# Refining a minibinder against an Acinetobacter helix-turn-helix protein

A phenylalanine on a β-strand offered its aromatic ring to the binder, within a site that mixed hydrophobic side chains with polar, charged loops. It belonged to the target, a helix-turn-helix domain-containing protein from Acinetobacter.

Target sequence: MANSTLNLSQRQQAVLETVIEINKEGHRPYTWQVVRRLGTKGHQITEKQCAYDLSVIIRTKGTGVFSAKLDSNPKIWIYQESMGVA

Starting minibinder, 71 residues: QNPSDSFLNAFEAAQLITDYVAALVKQGKSAKEIMKESTKEIKKLYKSGRVTKRQAKGLIKFVKSMLRRLQ

Predicted starting complex, target first:
């Protein structure tokens, strides 16, 4: 199934934008960081809800977001602009 | 290897390998070749002391995950 348009809910789009911001600032993009930043933007969601949205985002082609778990630390949500599409 | 090479935290390591994979994708390399080249780079980071063995194993899994999503 080819999908050139991001199929994300409004909340998931906000999560994606937040992940991108954290990555571009050079901060470690843990789920709790994403939740905290969303809260400052008025989006109050739990870590569980955010983790679900992130799982949808990494499964959605064109977001440029990937999940990494390199050791015992929590997952980090890496954004690579060149692997994202409009 | 230059002893001034610094240890990479998990985010730095994932970022570096993501950039490495992105460059190979841009070169038109196949998934098989990207996996091979990325594994070599990850082993080099481990051998030079820039990542732990556990991080290296995680990076290999991370590359596999990326390639699955890029197909």
């Amino acid at each position: 199934m080819a999908n050139s348009t991001l199929n994300l809910s409004q909340r998931q789009q906000a999560v994606l934008e937040t992940v991108i911001e954290i990555n571009k600032e050079g901060h470690r993009p843990y789920t709790w960081q994403v939740v905290r930043r969303l809260g400052t933007k008025g989006h109050q969601i739990t870590e569980k809800q955010c983790a679900y949205d992130l799982s949808v985002i990494i499964r959605t082609k064109g977001t440029g977001v990937f999940s990494a778990k390199l050791d015992s630390n929590p997952k980090i949500w890496i954004y690579q602009e060149s692997m994202g599409v409009a | 290897q230059n002893p001034s090479d610094s240890f990479l935290n998990a985010f730095e390591a994932a970022q570096l390998i993501t950039d490495y994979v992105a460059a190979l994708v841009k070169q038109g390399k196949s998934a098989k070749e990207i996996m091979k080249e990325s594994t070599k780079e990850i082993k080099k980071l481990y051998k030079s002391g820039r990542v732990t063995k556990r991080q290296a194993k995680g990076l290999i899994k991370f590359v596999k995950s990326m390639l699955r999503r890029l197909q």

The binder met this site with its first and third helices. Each trial made one or two swaps in the running best, the most favored design up to that point. All structures, and all gains or losses in binding, were computed rather than measured.

## Trial 1

The binder bearing valine 21 to isoleucine and leucine 70 to tryptophan was predicted to engage the target far less tightly than the starting design. On helix 3, binder Leu70 had rested against target Phe66 and Met83, whereas tryptophan kept only Met83. Binder Ile21 and Met66 also settled against Met83, apparently without compensating. Neither swap was kept.

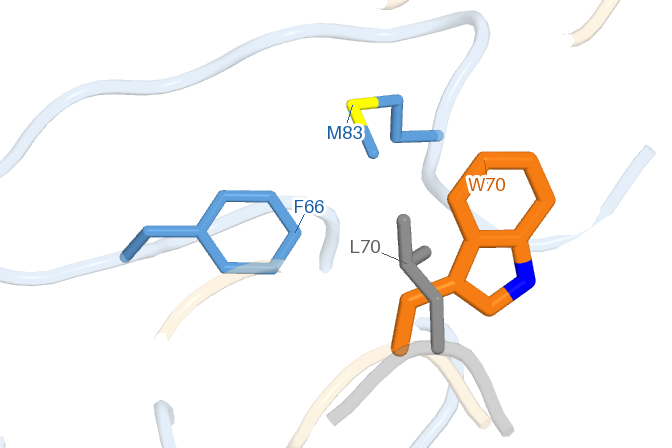
Leucine 70 to tryptophan, with the old side chain in gray, the new one in orange, and target Phe66 and Met83 in blue. Here and below, any dashes link polar atoms that lie close in one sampled model; the text counts only contacts that most of the models share.

## Trial 2

With arginine 54 to glutamate and leucine 70 to valine, predicted binding was impaired. Both helix 3 positions kept their target partners, Asp71 for Glu54 and Phe66 and Met83 for Val70. Glutamate may have been repelled by the aspartate, or the shorter valine may have fitted less snugly. The pair was dropped.

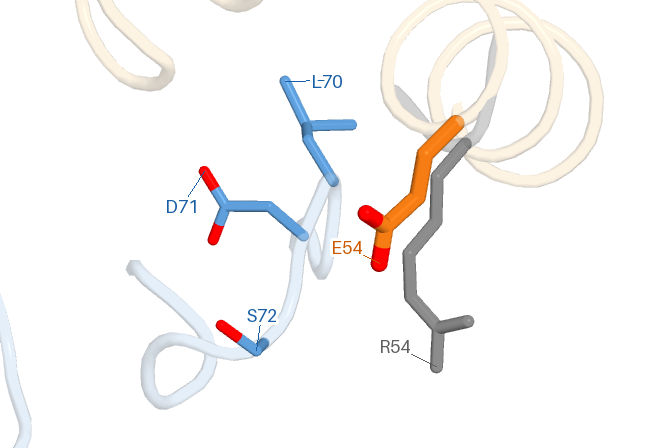
Arginine 54 to glutamate, beside target Leu70, Asp71 and Ser72.

## Trial 3

Carrying leucine 70 to tryptophan alone, the binder formed a weaker modelled interaction than the running best. Contact with target Phe66 again disappeared, and binder Arg69 lost its hydrogen bond to the backbone of target Ile58. The bulky indole probably fitted poorly and was rejected. The larger loss in trial 1 suggested that Ile21 had added a cost there.

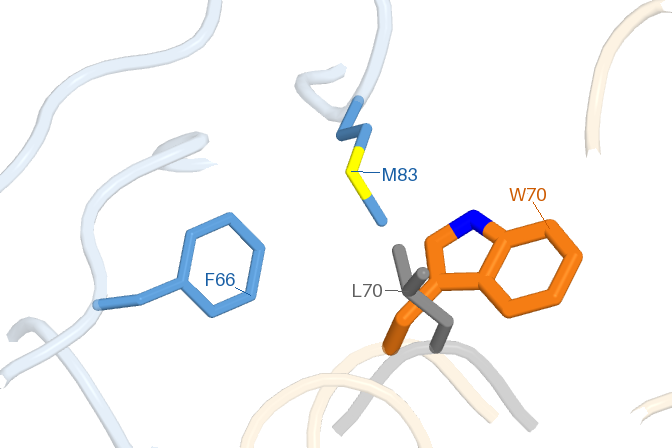
Leucine 70 to tryptophan, with target Phe66 and Met83.

## Trial 4

When phenylalanine 62 to tryptophan and leucine 70 to tyrosine were introduced, computed binding weakened greatly. On helix 3, Trp62 retained the phenylalanine's contacts with target Phe66, Ser67, Ala68 and Ile78, but Tyr70 found no lasting partner. The binder shifted, losing contacts with target Gly26, Arg28 and Asp71. Either larger side chain could have displaced it, and both were discarded.

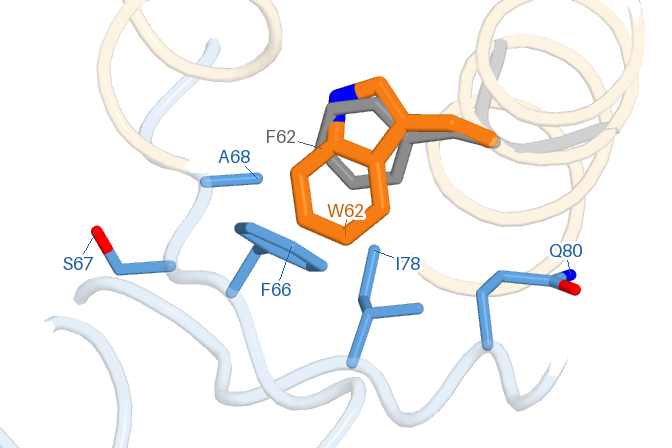
Phenylalanine 62 to tryptophan near target Phe66, Ala68 and Ile78, with the old binder laid onto the new pose.

## Trial 5

The binder bearing glycine 58 to glutamine and phenylalanine 62 to isoleucine was expected to hold the target far less tightly. Binder Gly58 had only grazed target Lys69 and Leu70, while Phe62 had lain across the strands. The variant could not be placed reliably, so crowding by glutamine and loss of the flat ring remained conjectures. The starting design stood.

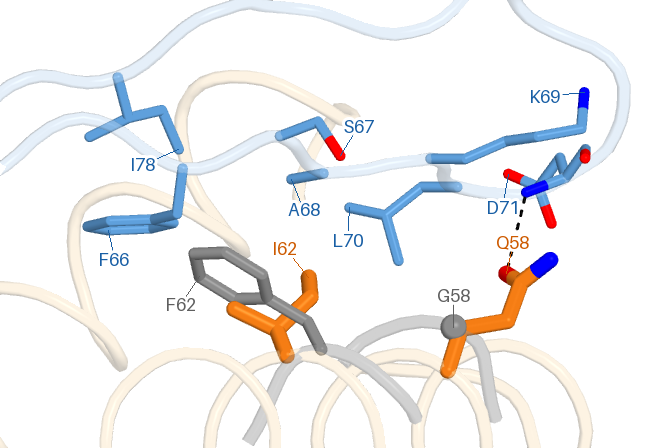
Glycine 58 to glutamine and phenylalanine 62 to isoleucine, with target Phe66 through Asp71 and Ile78.

## Trial 6

With alanine 10 to arginine and alanine 14 to glutamine, predicted binding was severely impaired. These helix 1 alanines had sat against target Leu70 and Ile78, respectively. Long polar side chains may not have fitted where methyl groups had, although no dependable arrangement emerged to confirm this. Both swaps were dropped.

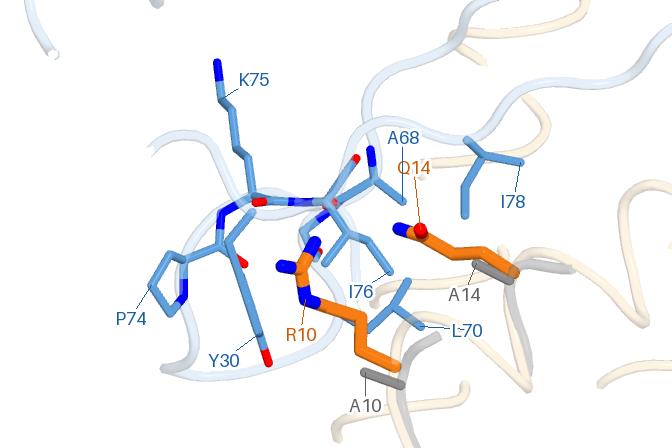
Alanine 10 to arginine and alanine 14 to glutamine, laid onto the earlier pose near target Leu70, Ile76 and Ile78.

## Trial 7

Carrying phenylalanine 11 to leucine, the binder formed a far weaker computed interaction. From helix 1, the ring had spanned target Gly26, His27, Arg28, Pro29, Ile76 and Ile78. Leucine may have covered this patch poorly, but the variant's placement was uncertain and the size of the loss went unexplained. Phenylalanine stayed.

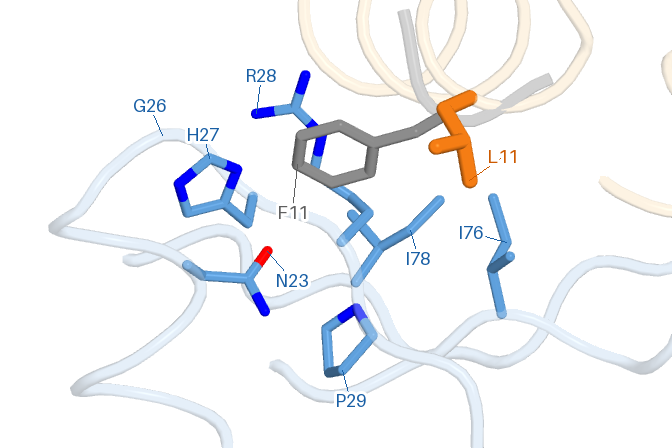
Phenylalanine 11 to leucine, with target Gly26 through Pro29, Ile76 and Ile78.

## Trial 8

When methionine 66 to glutamine was introduced, predicted binding weakened. Both side chains reached from helix 3 to target Phe66, so no lost contact explained the result. A polar amide presumably suited the aromatic ring less well than the thioether of methionine, which was retained.

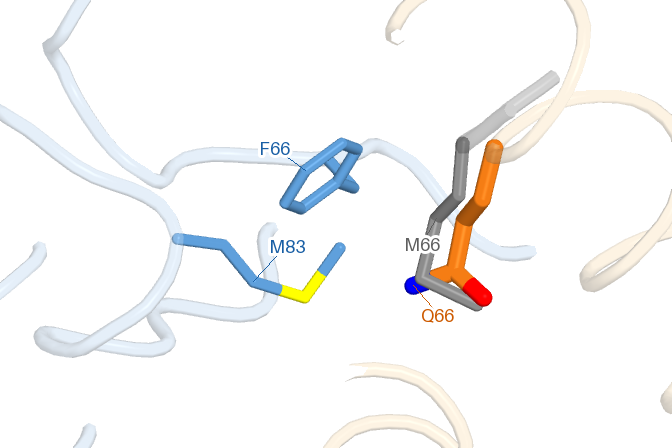
Methionine 66 to glutamine, beside target Phe66 and Met83.

## Trial 9

The binder bearing phenylalanine 11 to valine and arginine 54 to threonine was predicted to engage the target less tightly. Of the ring's target partners, valine kept only Arg28 and Ile76, while threonine left target Asp71 and merely brushed target Leu70. Either loss could have mattered, and neither swap was kept.

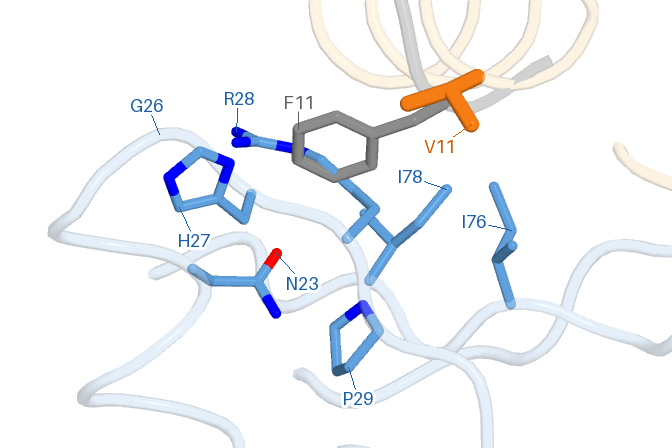
Phenylalanine 11 to valine, with target Arg28, Pro29, Ile76 and Ile78.

## Trial 10

With glutamine 15 to lysine, predicted binding was improved. On helix 1, glutamine had scarcely reached target Asn23 and Ile78. The longer lysine donated a hydrogen bond to the backbone of target Tyr79, a plausible source of the gain. The backbone of binder Gln71 also bonded to target Lys61, although binder Ala10 eased away from target Leu70. This variant became the running best.

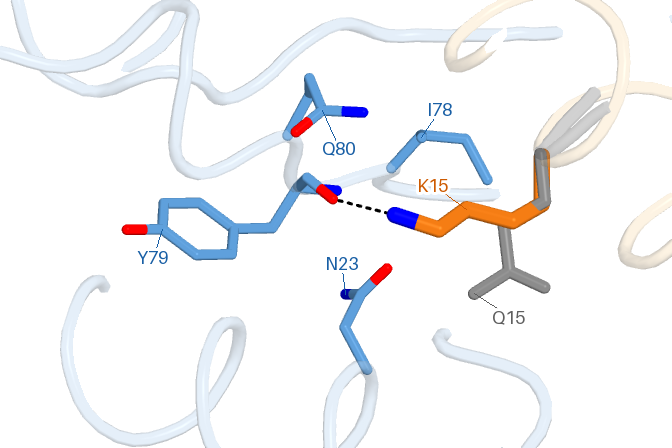
Glutamine 15 to lysine, near target Asn23, Ile78, Tyr79 and Gln80.

## Trial 11

Carrying asparagine 9 to aspartate and leucine 59 to glutamine, the binder formed a far weaker modelled interaction than the running best. Binder loop residue 9 lost target Arg28, and binder Phe11 lost target Gly26, Arg28 and Pro29, despite new contacts elsewhere. On helix 3, Gln59 still met target Leu70, probably an unfavorable neighbor for an amide. Both swaps were discarded.

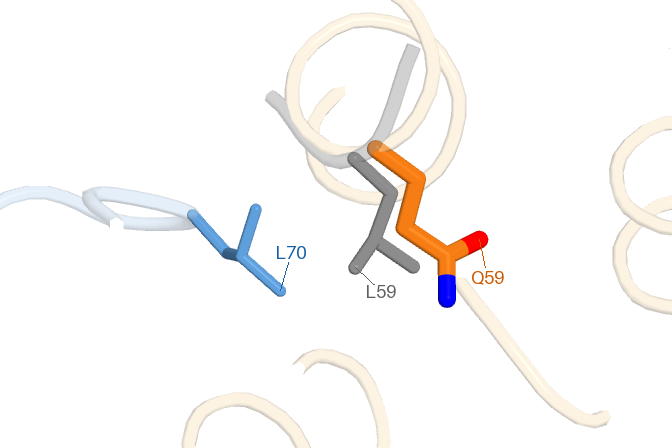
Leucine 59 to glutamine, beside target Leu70.

## Trial 12

When valine 21 to arginine and alanine 22 to phenylalanine were introduced, computed binding weakened sharply. The original helix 1 residues had lain against target Met83 and Gln80, respectively. Their replacements may have been too large, but the complex was too uncertain to tell. Neither was kept.

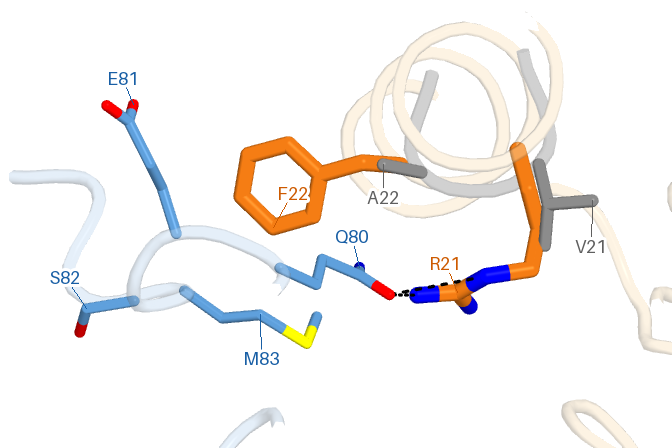
Valine 21 to arginine and alanine 22 to phenylalanine, with target Gln80 through Met83.

## Trial 13

The binder bearing arginine 69 to leucine was expected to hold the target less tightly. This helix 3 swap removed a positive charge near target Arg59, but also sacrificed the hydrogen bond to the backbone of target Ile58 and close contact with target Arg59 and Phe66. Leucine's side chain cannot donate hydrogen bonds, which probably outweighed any relief from repulsion. It was rejected.

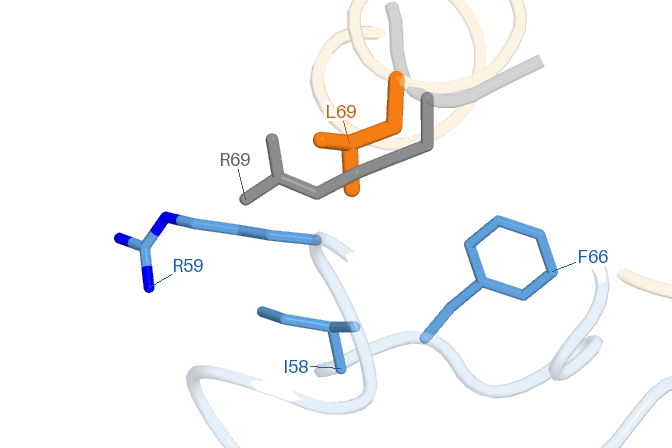
Arginine 69 to leucine, near target Ile58, Arg59 and Phe66.

## Trial 14

With alanine 10 to aspartate and threonine 18 to alanine, predicted binding was improved. On helix 1, Asp10 leaned on target Leu70 and hydrogen-bonded to target Asn73, while Ala18 kept target Gln80 but released Ile78. Binder Lys15 lost its bond to target Tyr79. A short carboxylate plausibly suited the polar loop, though neither swap was tested alone. Both were carried forward.

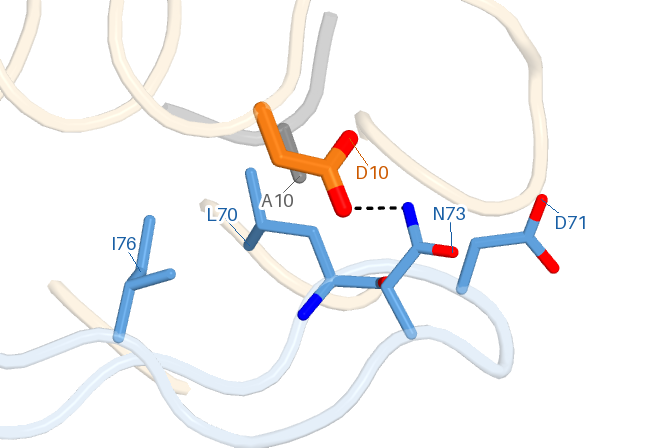
Alanine 10 to aspartate, with target Leu70, Asp71, Asn73 and Ile76.

## Trial 15

Carrying glycine 58 to aspartate and arginine 69 to glutamine, the binder formed a stronger computed interaction than the running best. Gln69 hydrogen-bonded to the backbones of target Ile58 and Val65, without placing a like charge beside target Arg59. Asp58 met target Leu70 and bonded to the backbone of target Asp71, despite their shared negative charge.

Binder Asp10 also gained a salt bridge with target Arg28 and a hydrogen bond to target Tyr30. The richer polar network may have explained the gain, and both swaps joined the running best.

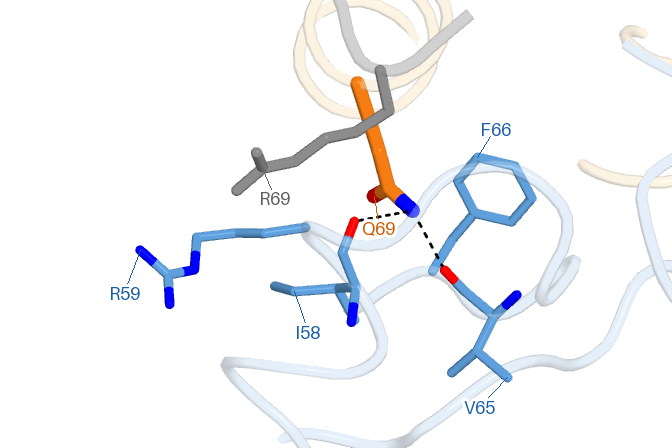
Arginine 69 to glutamine, near target Ile58, Arg59, Val65 and Phe66.

## Trial 16

When valine 21 to leucine and arginine 54 to tryptophan were introduced, predicted binding stayed about the same. Leucine, like valine, only skimmed target Met83. Tryptophan gave up arginine's hydrogen bond to the backbone of target Asp71, suggesting that this bond was dispensable here. The running best was retained.

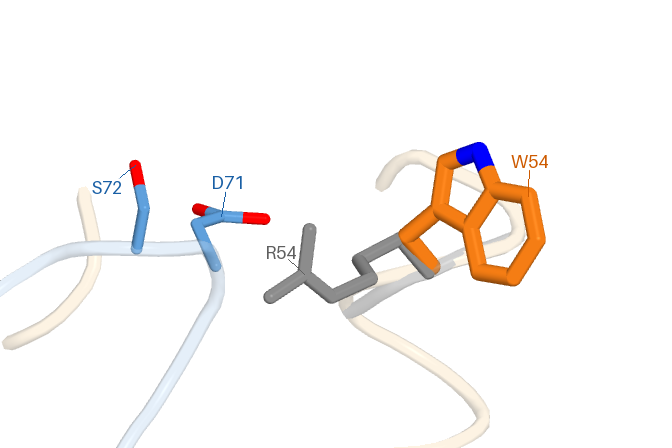
Arginine 54 to tryptophan, beside target Asp71 and Ser72.

## Trial 17

The binder bearing phenylalanine 11 to alanine and alanine 13 to tyrosine was predicted to engage the target about as tightly as the running best. Ala11 kept only target Arg28, Tyr13 hardly reached target Leu70, and binder Asp10 lost its salt bridge. The contacts did not explain this tolerance, though bonds acquired since trials 7 and 9 may have reduced reliance on the ring. Neither swap was adopted.

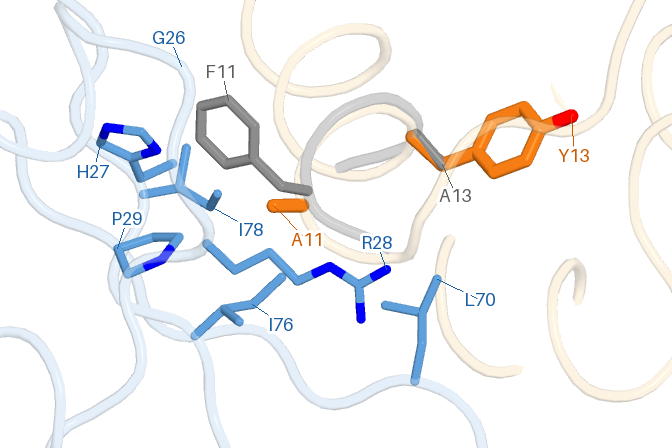
Phenylalanine 11 to alanine and alanine 13 to tyrosine, with target Arg28, Pro29, Leu70 and Ile78.

## Trial 18

With alanine 13 to glycine and phenylalanine 62 to alanine, modelled binding was greatly impaired. Ala62 retained target Ala68 but lost Phe66, Ser67 and Ile78. The binder shifted, and its Asp10 parted from target Arg28 and Tyr30. Removing the ring probably left a gap, while glycine may have loosened helix 1. Both swaps were dropped.

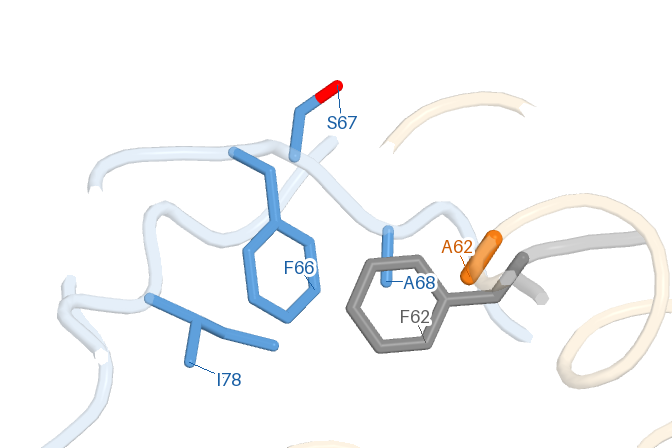
Phenylalanine 62 to alanine, with target Phe66, Ser67, Ala68 and Ile78.

## Trial 19

Carrying phenylalanine 62 to methionine, the binder formed a far weaker predicted interaction. Methionine likewise reached only target Ala68, and binder Leu70 lost target Phe66. This single swap suggested that a flexible hydrophobic chain could not replace a broad, flat ring on the strands. It was rejected.

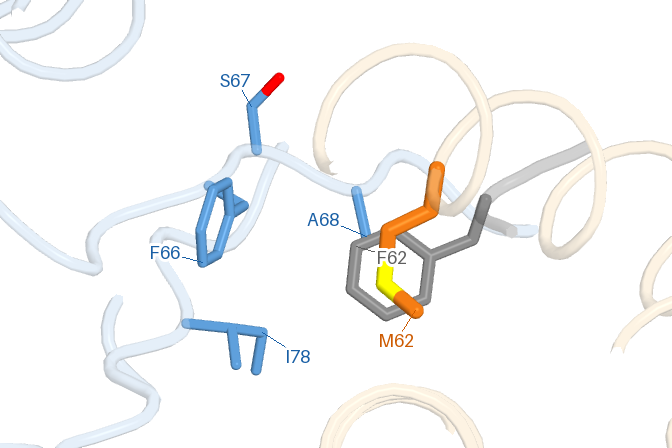
Phenylalanine 62 to methionine, with target Phe66, Ser67, Ala68 and Ile78.

## The final design

The best design overall came from trial 15 and was predicted to bind far better than the start. It combined alanine 10 to aspartate, glutamine 15 to lysine, threonine 18 to alanine, glycine 58 to aspartate and arginine 69 to glutamine. In its confidently modelled interface, Lys15 now formed a salt bridge with target Glu81.

Final sequence: QNPSDSFLNDFEAAKLIADYVAALVKQGKSAKEIMKESTKEIKKLYKSGRVTKRQAKDLIKFVKSMLRQLQ

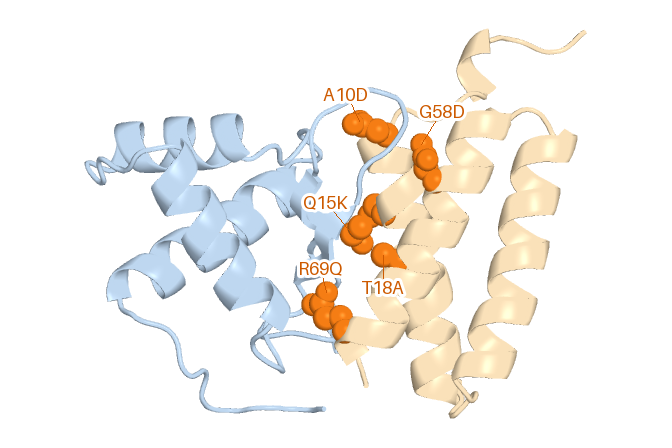
The final complex, with the target in pale blue, the binder in pale orange and side chains differing from the start as orange spheres.

## What the target wanted

The predictions favored a hydrophobic center on helix 3, with Phe62 across the target's strands, Met66 and Leu70 against target Phe66 and Met83, and Leu59 against target Leu70. Around it they favored polar partners: Lys15 near target Tyr79 and Glu81, Asp10 among target Arg28, Tyr30 and Asn73, and Asp58 and Gln69 bonding to the target's backbone. Of these polar gains, only Lys15 was isolated.

The predictions disfavored replacing binder Phe62, or placing large aromatics at 70, glutamine at 66 or leucine at 69. Paired swaps also argued for keeping positions 14 and 22 small. Binder Phe11 mattered early but proved replaceable in one later pairing, so its predicted value appeared to depend on the surrounding interface.